# Designing a minibinder for an HU family DNA-binding protein

The target is an HU family DNA-binding protein from Parabacteroides.

Target sequence: MNKADVVKSLSIHTSLPEVTCRKVLDALMVTMEEGLSNGNNIVLQGFGTFRPWAQSSREGRNPRTGENCLIAPRTSVRFRAGKDLLKVMNEEK

Starting minibinder sequence: SNLSPAELAQLKSEIDNLHRNLIKGAIKVKLNLEEMKILFKLMPENEVKVMAKKFGISRKEVLDVMEESAKKLAKEPVTAQAFDEVLAELRQ

Every structure and binding effect described here is a computed prediction, and none has been measured.

## The binder's second helix

Q: Round 1 makes the mutation p.Ile38Ala in the binder's second helix. How does it compare with the starting design, our initial baseline?

A: It ranks far lower. Binder Ile38 packs against target Val24, whereas the alanine variant has no reliably predicted position on the target. Alanine keeps only a methyl group, so this hydrophobic contact probably needs a longer reach.

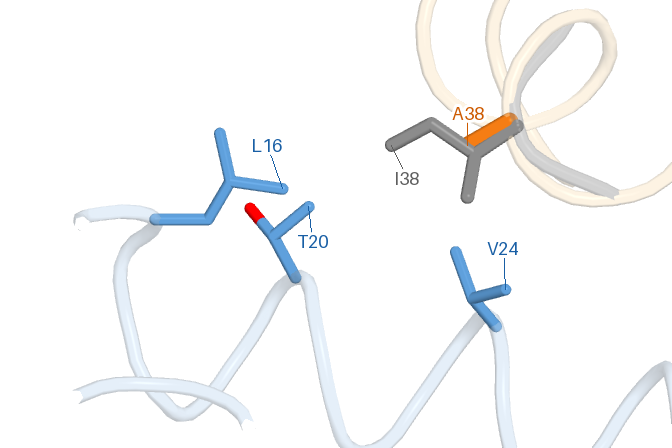
The site of p.Ile38Ala near target Leu16, Thr20 and Val24, with the old side chain in gray, the new one in orange and target residues in blue. These views use one predicted model apiece and draw its polar contacts as dashes; some don't hold up in repeat predictions, and the text doesn't count them.

Q: What happens in round 2, with p.Val48Ile and p.Met51Gln in the second helix and p.Glu76Asp in a loop?

A: The modelled interface improves, and all three mutations enter the baseline. None of these positions touches the target consistently, before or after, so their contacts do not explain the gain, and no single mutation can be credited.

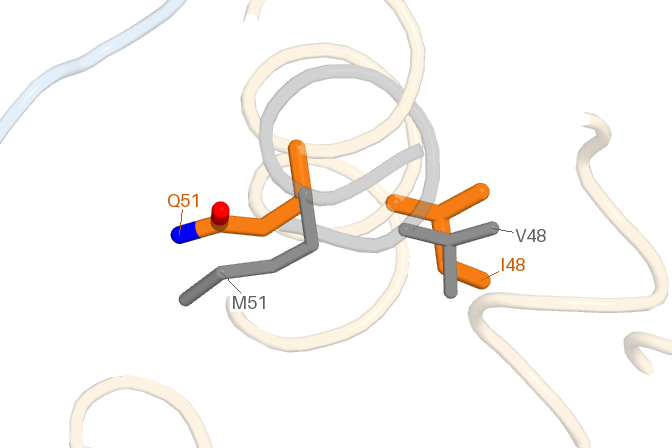
The sites of p.Val48Ile and p.Met51Gln, with no target residue near enough to draw.

## Facing the target's helices

Q: Round 3 combines p.Lys24Leu in the first helix with p.Leu39Tyr and p.Met43Leu in the second. How does the design fare?

A: The modelled interface deteriorates sharply. Leucine at binder position 24 cannot keep lysine's salt bridge to target Glu34, although binder Lys28 forms one instead. Binder Tyr39 retains leucine's contacts with target Ala27 and Leu28, reaches Val24, and hydrogen-bonds to Thr31 and the Ala27 backbone. Binder position 43 trades target Leu44 for Thr31.

Meanwhile, binder Leu22 and Lys28 lose their packing on target Thr31 and Val30, respectively. The blame cannot be apportioned, but new hydrogen bonds evidently do not guarantee a better design.

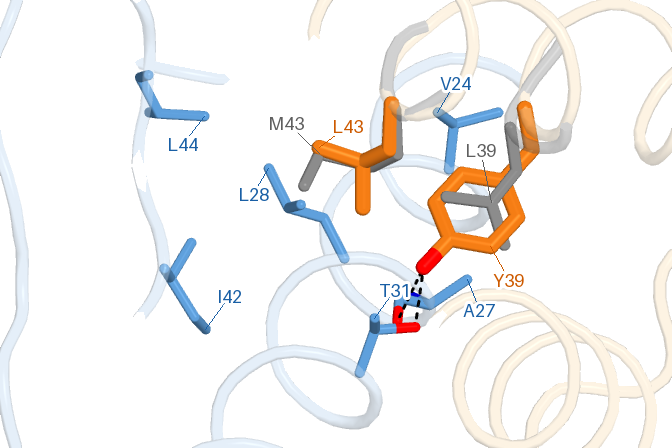
The mutations p.Leu39Tyr and p.Met43Leu among target Val24, Ala27, Leu28, Thr31, Ile42 and Leu44.

Q: In round 4, what does p.Gly25Leu do in the first helix?

A: The design falls far below the baseline. Binder Gly25 only grazes target Ala27, Val30 and Thr31, and with leucine no dependable complex emerges. Glycine has no side chain and likely lets the helices approach closely, so its light contact need not mean there is room to fill.

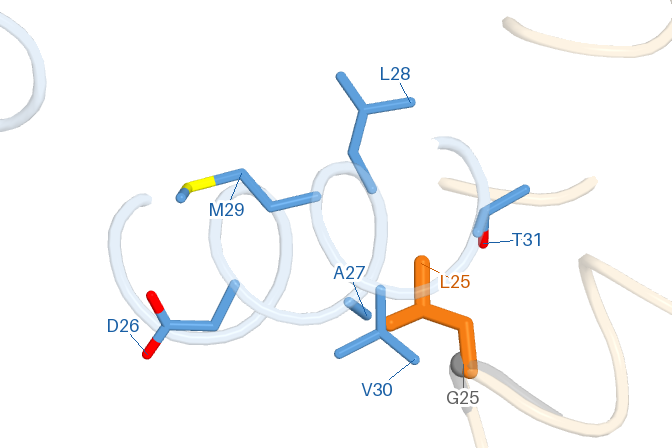
The p.Gly25Leu variant laid onto the baseline's pose, near target Ala27, Val30 and Thr31.

Q: How does p.Glu35Leu, in the second helix, perform in round 5?

A: It ranks much lower. Binder Glu35 packs against target Lys23 and forms a salt bridge with it, while the leucine variant's placement is uncertain. A greasy side chain offers lysine no opposite charge, which may be part of the trouble.

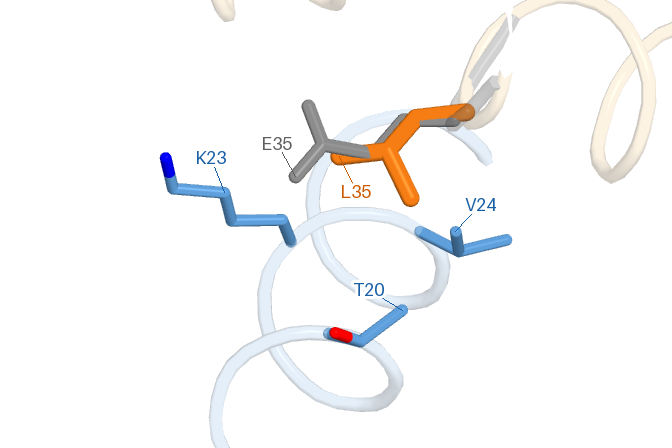
The site of p.Glu35Leu beside target Thr20, Lys23 and Val24.

Q: Round 6 brings p.Arg20Lys and p.Asn21Asp to the first helix and p.Thr79Val to the fourth. Does the ranking move?

A: It stays about level, and the baseline is kept. Like asparagine, binder Asp21 packs on target Thr31 and Glu34 and makes a hydrogen bond to Thr31 involving the backbone. It adds a bond to the target's Gly35 backbone but puts a negative charge near Glu34, and these effects may cancel. Binder positions 20 and 79 make no stable contact in either form.

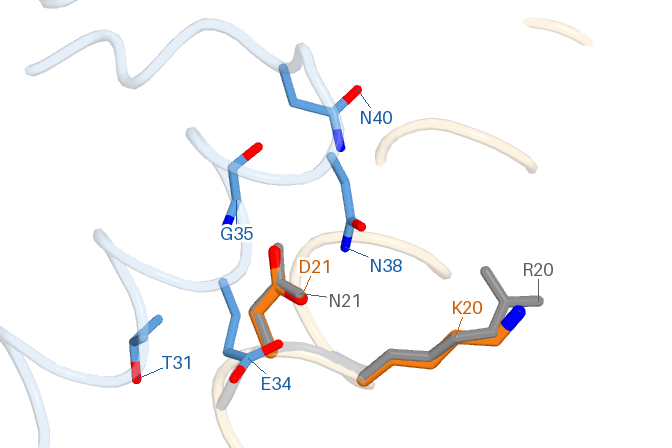
The mutations p.Asn21Asp and p.Arg20Lys, shown with target Thr31, Glu34, Gly35, Asn38 and Asn40.

Q: What comes of p.Ile27Gln, also in the first helix, in round 7?

A: The ranking is essentially unchanged, so isoleucine stays. Neither side chain engages the target steadily, which probably explains why a polar residue can replace a hydrophobic one here.

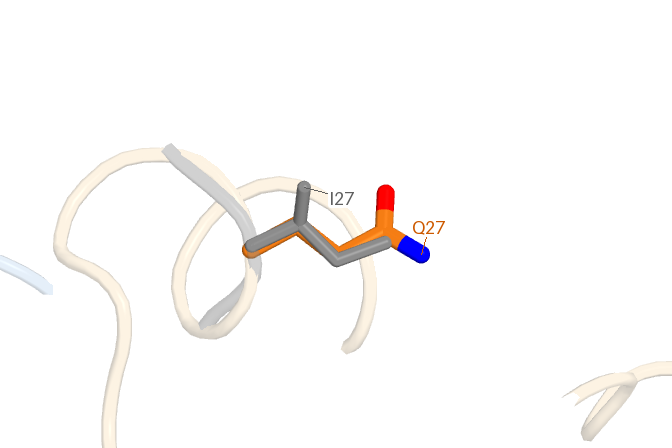
The site of p.Ile27Gln, with no target residue within drawing range.

## Around the target's strand

Q: Round 8 tries p.Met43Leu alone. Where does it land?

A: It lands about even with the baseline and is not adopted. Binder Met43 touches target Leu28 and the strand residue Leu44, while leucine keeps only Leu28. Binder Lys49 also loses its packing on target Gln45. Both contacts appear dispensable, and this mutation alone does not reproduce the drop in round 3.

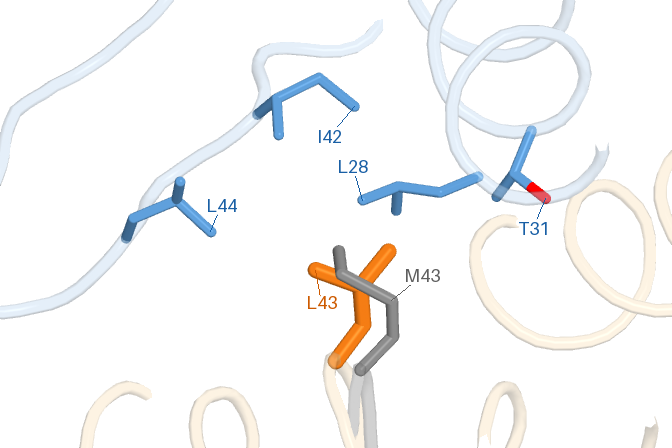
The mutation p.Met43Leu near target Leu28, Thr31, Ile42 and Leu44.

Q: What follows in round 9 from p.Ala26Ile in the first helix, plus p.Met43Arg and p.Asn46Gln in the second?

A: The design ranks far lower. Binder Asn46 hydrogen-bonds to the backbone of target Val43 and Gln45 and packs on Leu44, but the longer glutamine merely brushes Gln45. Binder Arg43 loses methionine's hydrophobic contacts, and Ile26 loses alanine's faint touch on target Ala27. Binder Lys49 and Val50 also disengage from target Gln45 and Val43. This end of the interface seems to come loose, though any of the three mutations could be responsible.

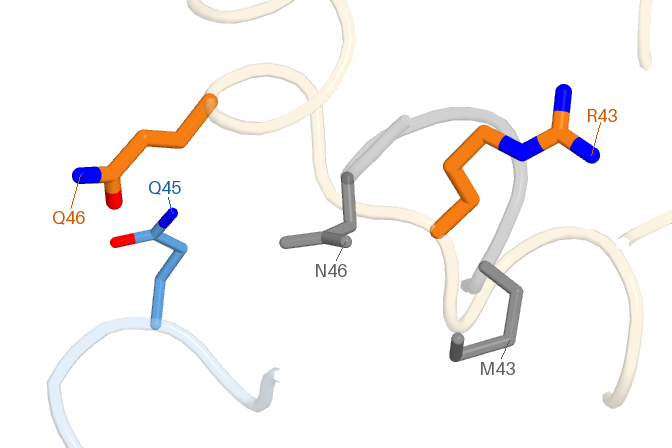
The mutations p.Asn46Gln and p.Met43Arg near target Gln45, with the old binder laid onto the new pose.

Q: Round 10 joins p.Leu31Trp, in the loop after the first helix, to p.Asn46His and p.Val50Leu in the second helix. What is the result?

A: The modelled interface deteriorates severely, leaving no trustworthy pose. In the baseline, binder Leu31 packs on target Lys23 and Ala27, Val50 rests on target Val43 and Gln45, and Asn46 bonds to the target's backbone. All three replacements are larger, so crowding is plausible, as is the loss of asparagine's hydrogen bonds.

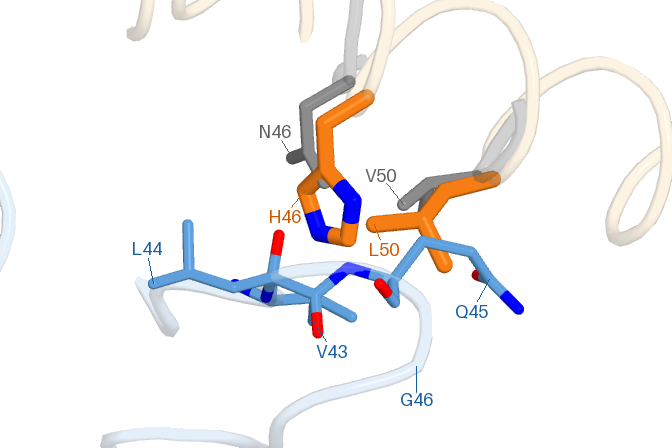
The mutations p.Asn46His and p.Val50Leu laid onto the baseline's pose, near target Val43, Leu44, Gln45 and Gly46.

Q: Does the charge reversal p.Lys49Glu, in the second helix, matter in round 11?

A: The design ranks about the same, and lysine is retained. Binder Lys49 lies against target Gln45, which glutamate hardly reaches. Glutamine is uncharged, so there is no salt bridge to lose, and the packing appears to contribute little.

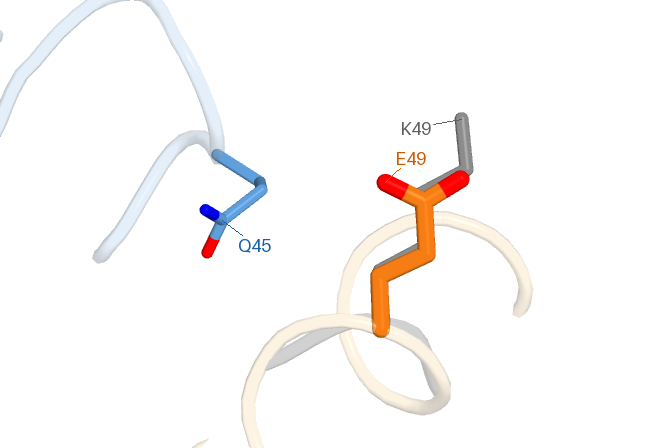
The mutation p.Lys49Glu beside target Gln45.

Q: How do p.Gly25Ser, p.Leu39Met and p.Asn46Ile work together in round 12?

A: They rank far below the baseline, and the prediction cannot place the binder with confidence. Serine adds bulk where binder Gly25 skims the target helix, methionine alters Leu39's fit against target Ala27 and Leu28, and isoleucine lacks Asn46's hydrogen-bonding amide. The result fits a tight space at binder position 25 but does not isolate it.

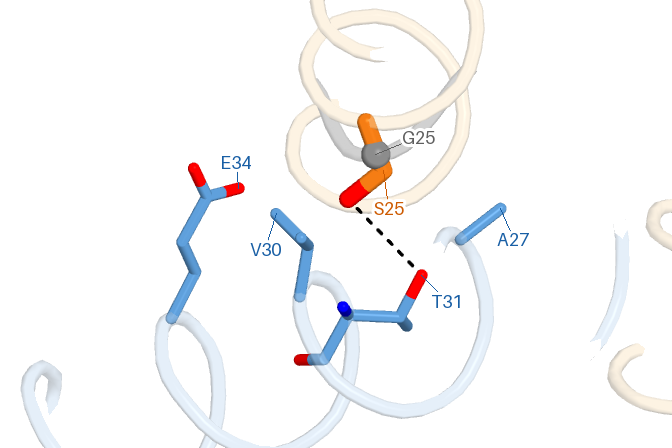
The site of p.Gly25Ser near target Ala27, Val30, Thr31 and Glu34.

## The helical contact face and its surroundings

Q: Round 13 makes p.Leu73Val in the third helix, with p.Val78Glu and p.Thr79Val in the fourth. How does this compare?

A: It ranks higher, and the baseline takes on all three mutations. Old and new residues alike lack steady target contacts. An effect through the binder's own fold is possible, but the contacts give no explanation and single out no mutation.

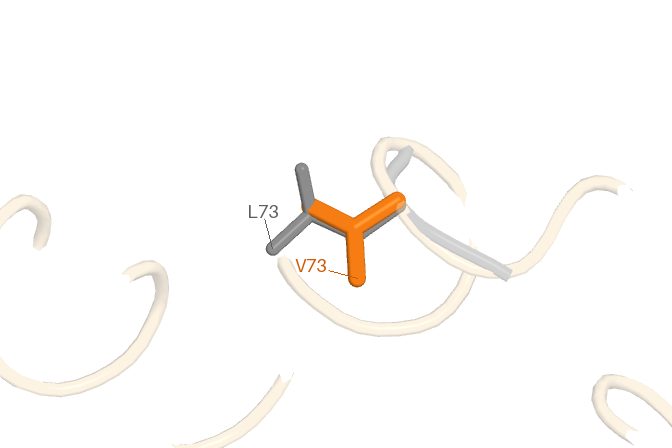
The site of p.Leu73Val, with no target residue close enough to show.

Q: What is the effect of p.Val29Gln, in the first helix, in round 14?

A: The modelled interface deteriorates. Binder Val29 packs against target Lys23, Asp26 and Ala27, and glutamine keeps only the latter two. A compact hydrophobic group probably suits Ala27 and the carbon stem of Lys23 better than a flexible polar one does.

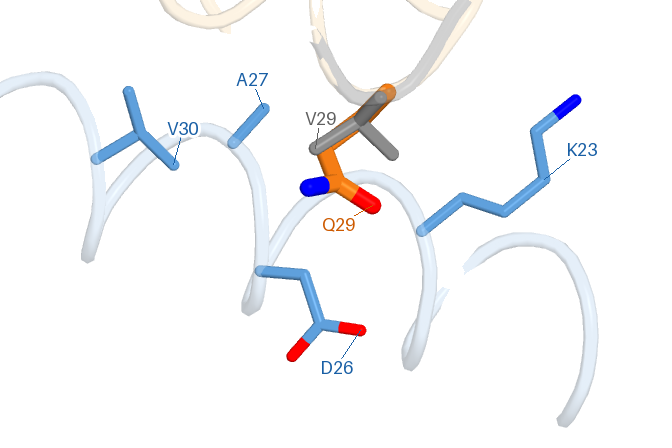
The mutation p.Val29Gln facing target Lys23, Asp26, Ala27 and Val30.

Q: And p.Leu22Ala, in the same helix, in round 15?

A: This design ranks lower than the baseline. Binder Leu22 rests on target Thr31, which alanine scarcely touches. Binder Asn21 also loses its hydrogen bond to Thr31, and Met43 its contact with target Leu44. Leucine's bulk may therefore help seat other parts of the interface.

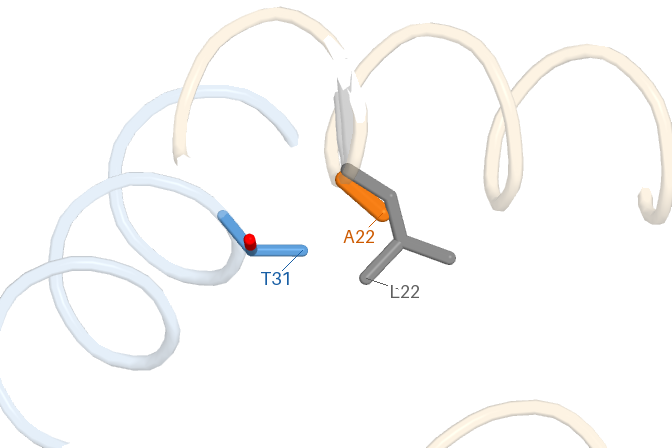
The mutation p.Leu22Ala next to target Thr31.

Q: Round 16 groups p.Lys24Glu, p.Leu31Lys and p.Ile38Val. What happens?

A: The ranking drops steeply, and no convincing arrangement of the complex is found. Glutamate would face target Glu34 with a like charge where the baseline has a salt bridge. Lysine at binder position 31 would bring a positive charge toward target Lys23, and valine would shorten the reach to target Val24. Each could hurt, but their shares are unknown.

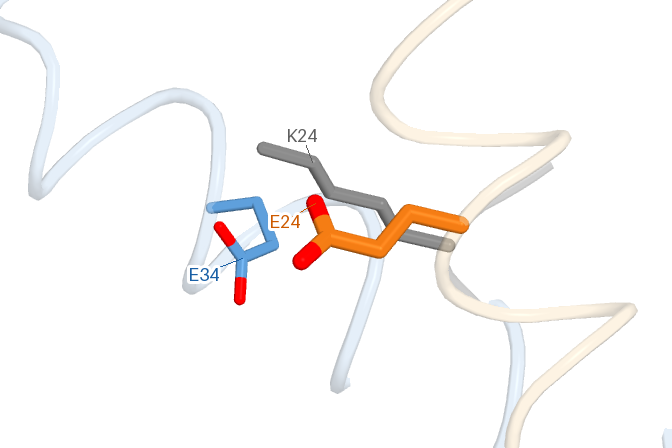
The variant containing p.Lys24Glu laid onto the baseline's pose, beside target Glu34.

Q: In round 17, how does p.Pro44Phe in the second helix turn out?

A: The modelled interface improves, and Phe44 joins the baseline. Neither proline nor phenylalanine contacts the target steadily, but binder Leu39 gains packing on target Val24 while Met43 gives up target Leu44. Proline lacks the backbone NH used in helical hydrogen bonding, so replacing it may let the helix settle differently.

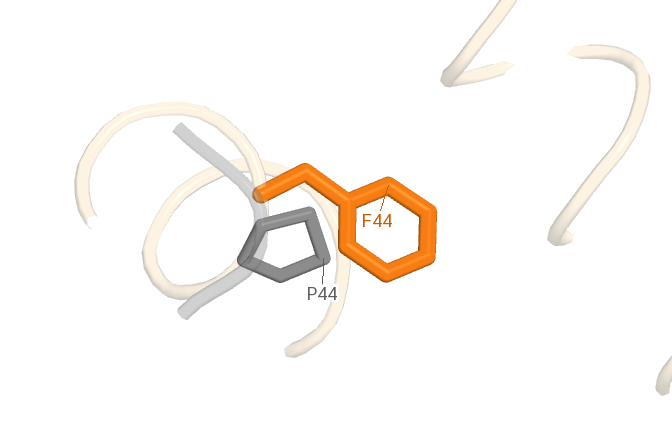
The site of p.Pro44Phe, with no target residue near enough to appear.

Q: Round 18 puts together p.Leu22Val, p.Leu31Asn and p.Glu35Asp. Where does the design rank?

A: It ranks much lower. Binder Val22 still packs on target Thr31, but Asn31 keeps only target Lys23, losing Ala27. Binder Asp35 has glutamate's charge with one carbon less, and it loses the salt bridge to target Lys23. Binder Asn21 gains a hydrogen bond to target Asn40 but stops packing on Thr31, and Leu39 leaves target Val24. Reach may matter as well as charge, though the mutations are not separated.

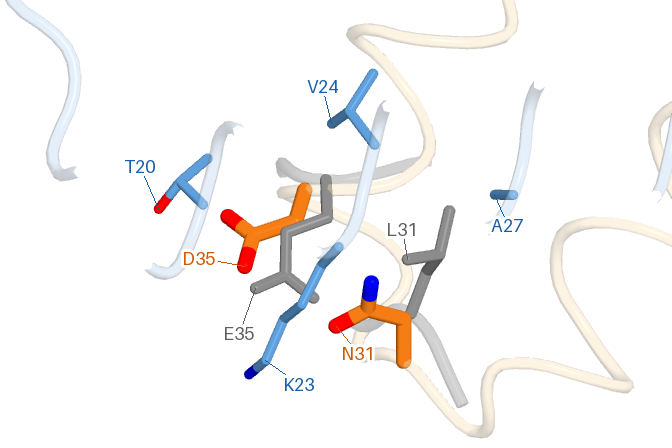
The mutations p.Glu35Asp and p.Leu31Asn near target Thr20, Lys23, Val24 and Ala27.

Q: What does p.Glu35Ala do by itself in round 19?

A: The modelled interface deteriorates, and glutamate stays. Alanine loses both the packing and the salt bridge with target Lys23, and only skims target Val24. Together with the leucine and aspartate variants, this suggests that the site favors a long acidic side chain. Leucine's steeper fall hints that its bulk carries an extra cost.

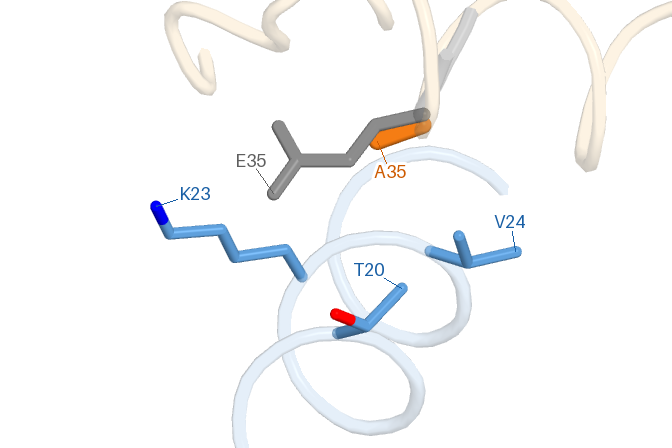
The mutation p.Glu35Ala beside target Thr20, Lys23 and Val24.

## The whole interface

The best design comes from round 17. It carries p.Pro44Phe, p.Val48Ile, p.Met51Gln, p.Leu73Val, p.Glu76Asp, p.Val78Glu and p.Thr79Val, ranks far higher than the start, and has a confidently predicted interface.

Final minibinder sequence: SNLSPAELAQLKSEIDNLHRNLIKGAIKVKLNLEEMKILFKLMFENEIKVQAKKFGISRKEVLDVMEESAKKVAKDPEVAQAFDEVLAELRQ

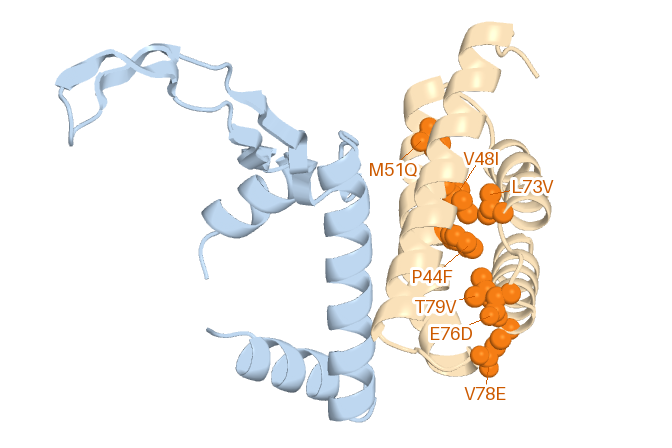
The final complex, with the target in pale blue, the binder in pale orange and side chains that differ from the start as orange spheres.

For this target, the predictions favor a close hydrophobic fit along the helix from Lys23 to Thr31. Single mutations support keeping sizeable nonpolar side chains at binder Ile38 and Leu22, a compact one at Val29, and glycine at position 25. Binder Leu31 and Leu39 complete the patch, although they are changed only in combinations.

At the edges, the predictions favor binder Glu35 opposite target Lys23. On less direct evidence, they also favor binder Lys24 opposite target Glu34, and the short amide of binder Asn46 against the backbone of target Val43 and Gln45. Binder positions 27 and 49 tolerate the changes tried, and position 43 accepts leucine.

The models argue against trimming the hydrophobic contacts, adding bulk at binder position 25, or breaking the charge pairs. Every gain comes from positions without steady target contact, so the predictions favor preserving this contact face while varying the scaffold around it.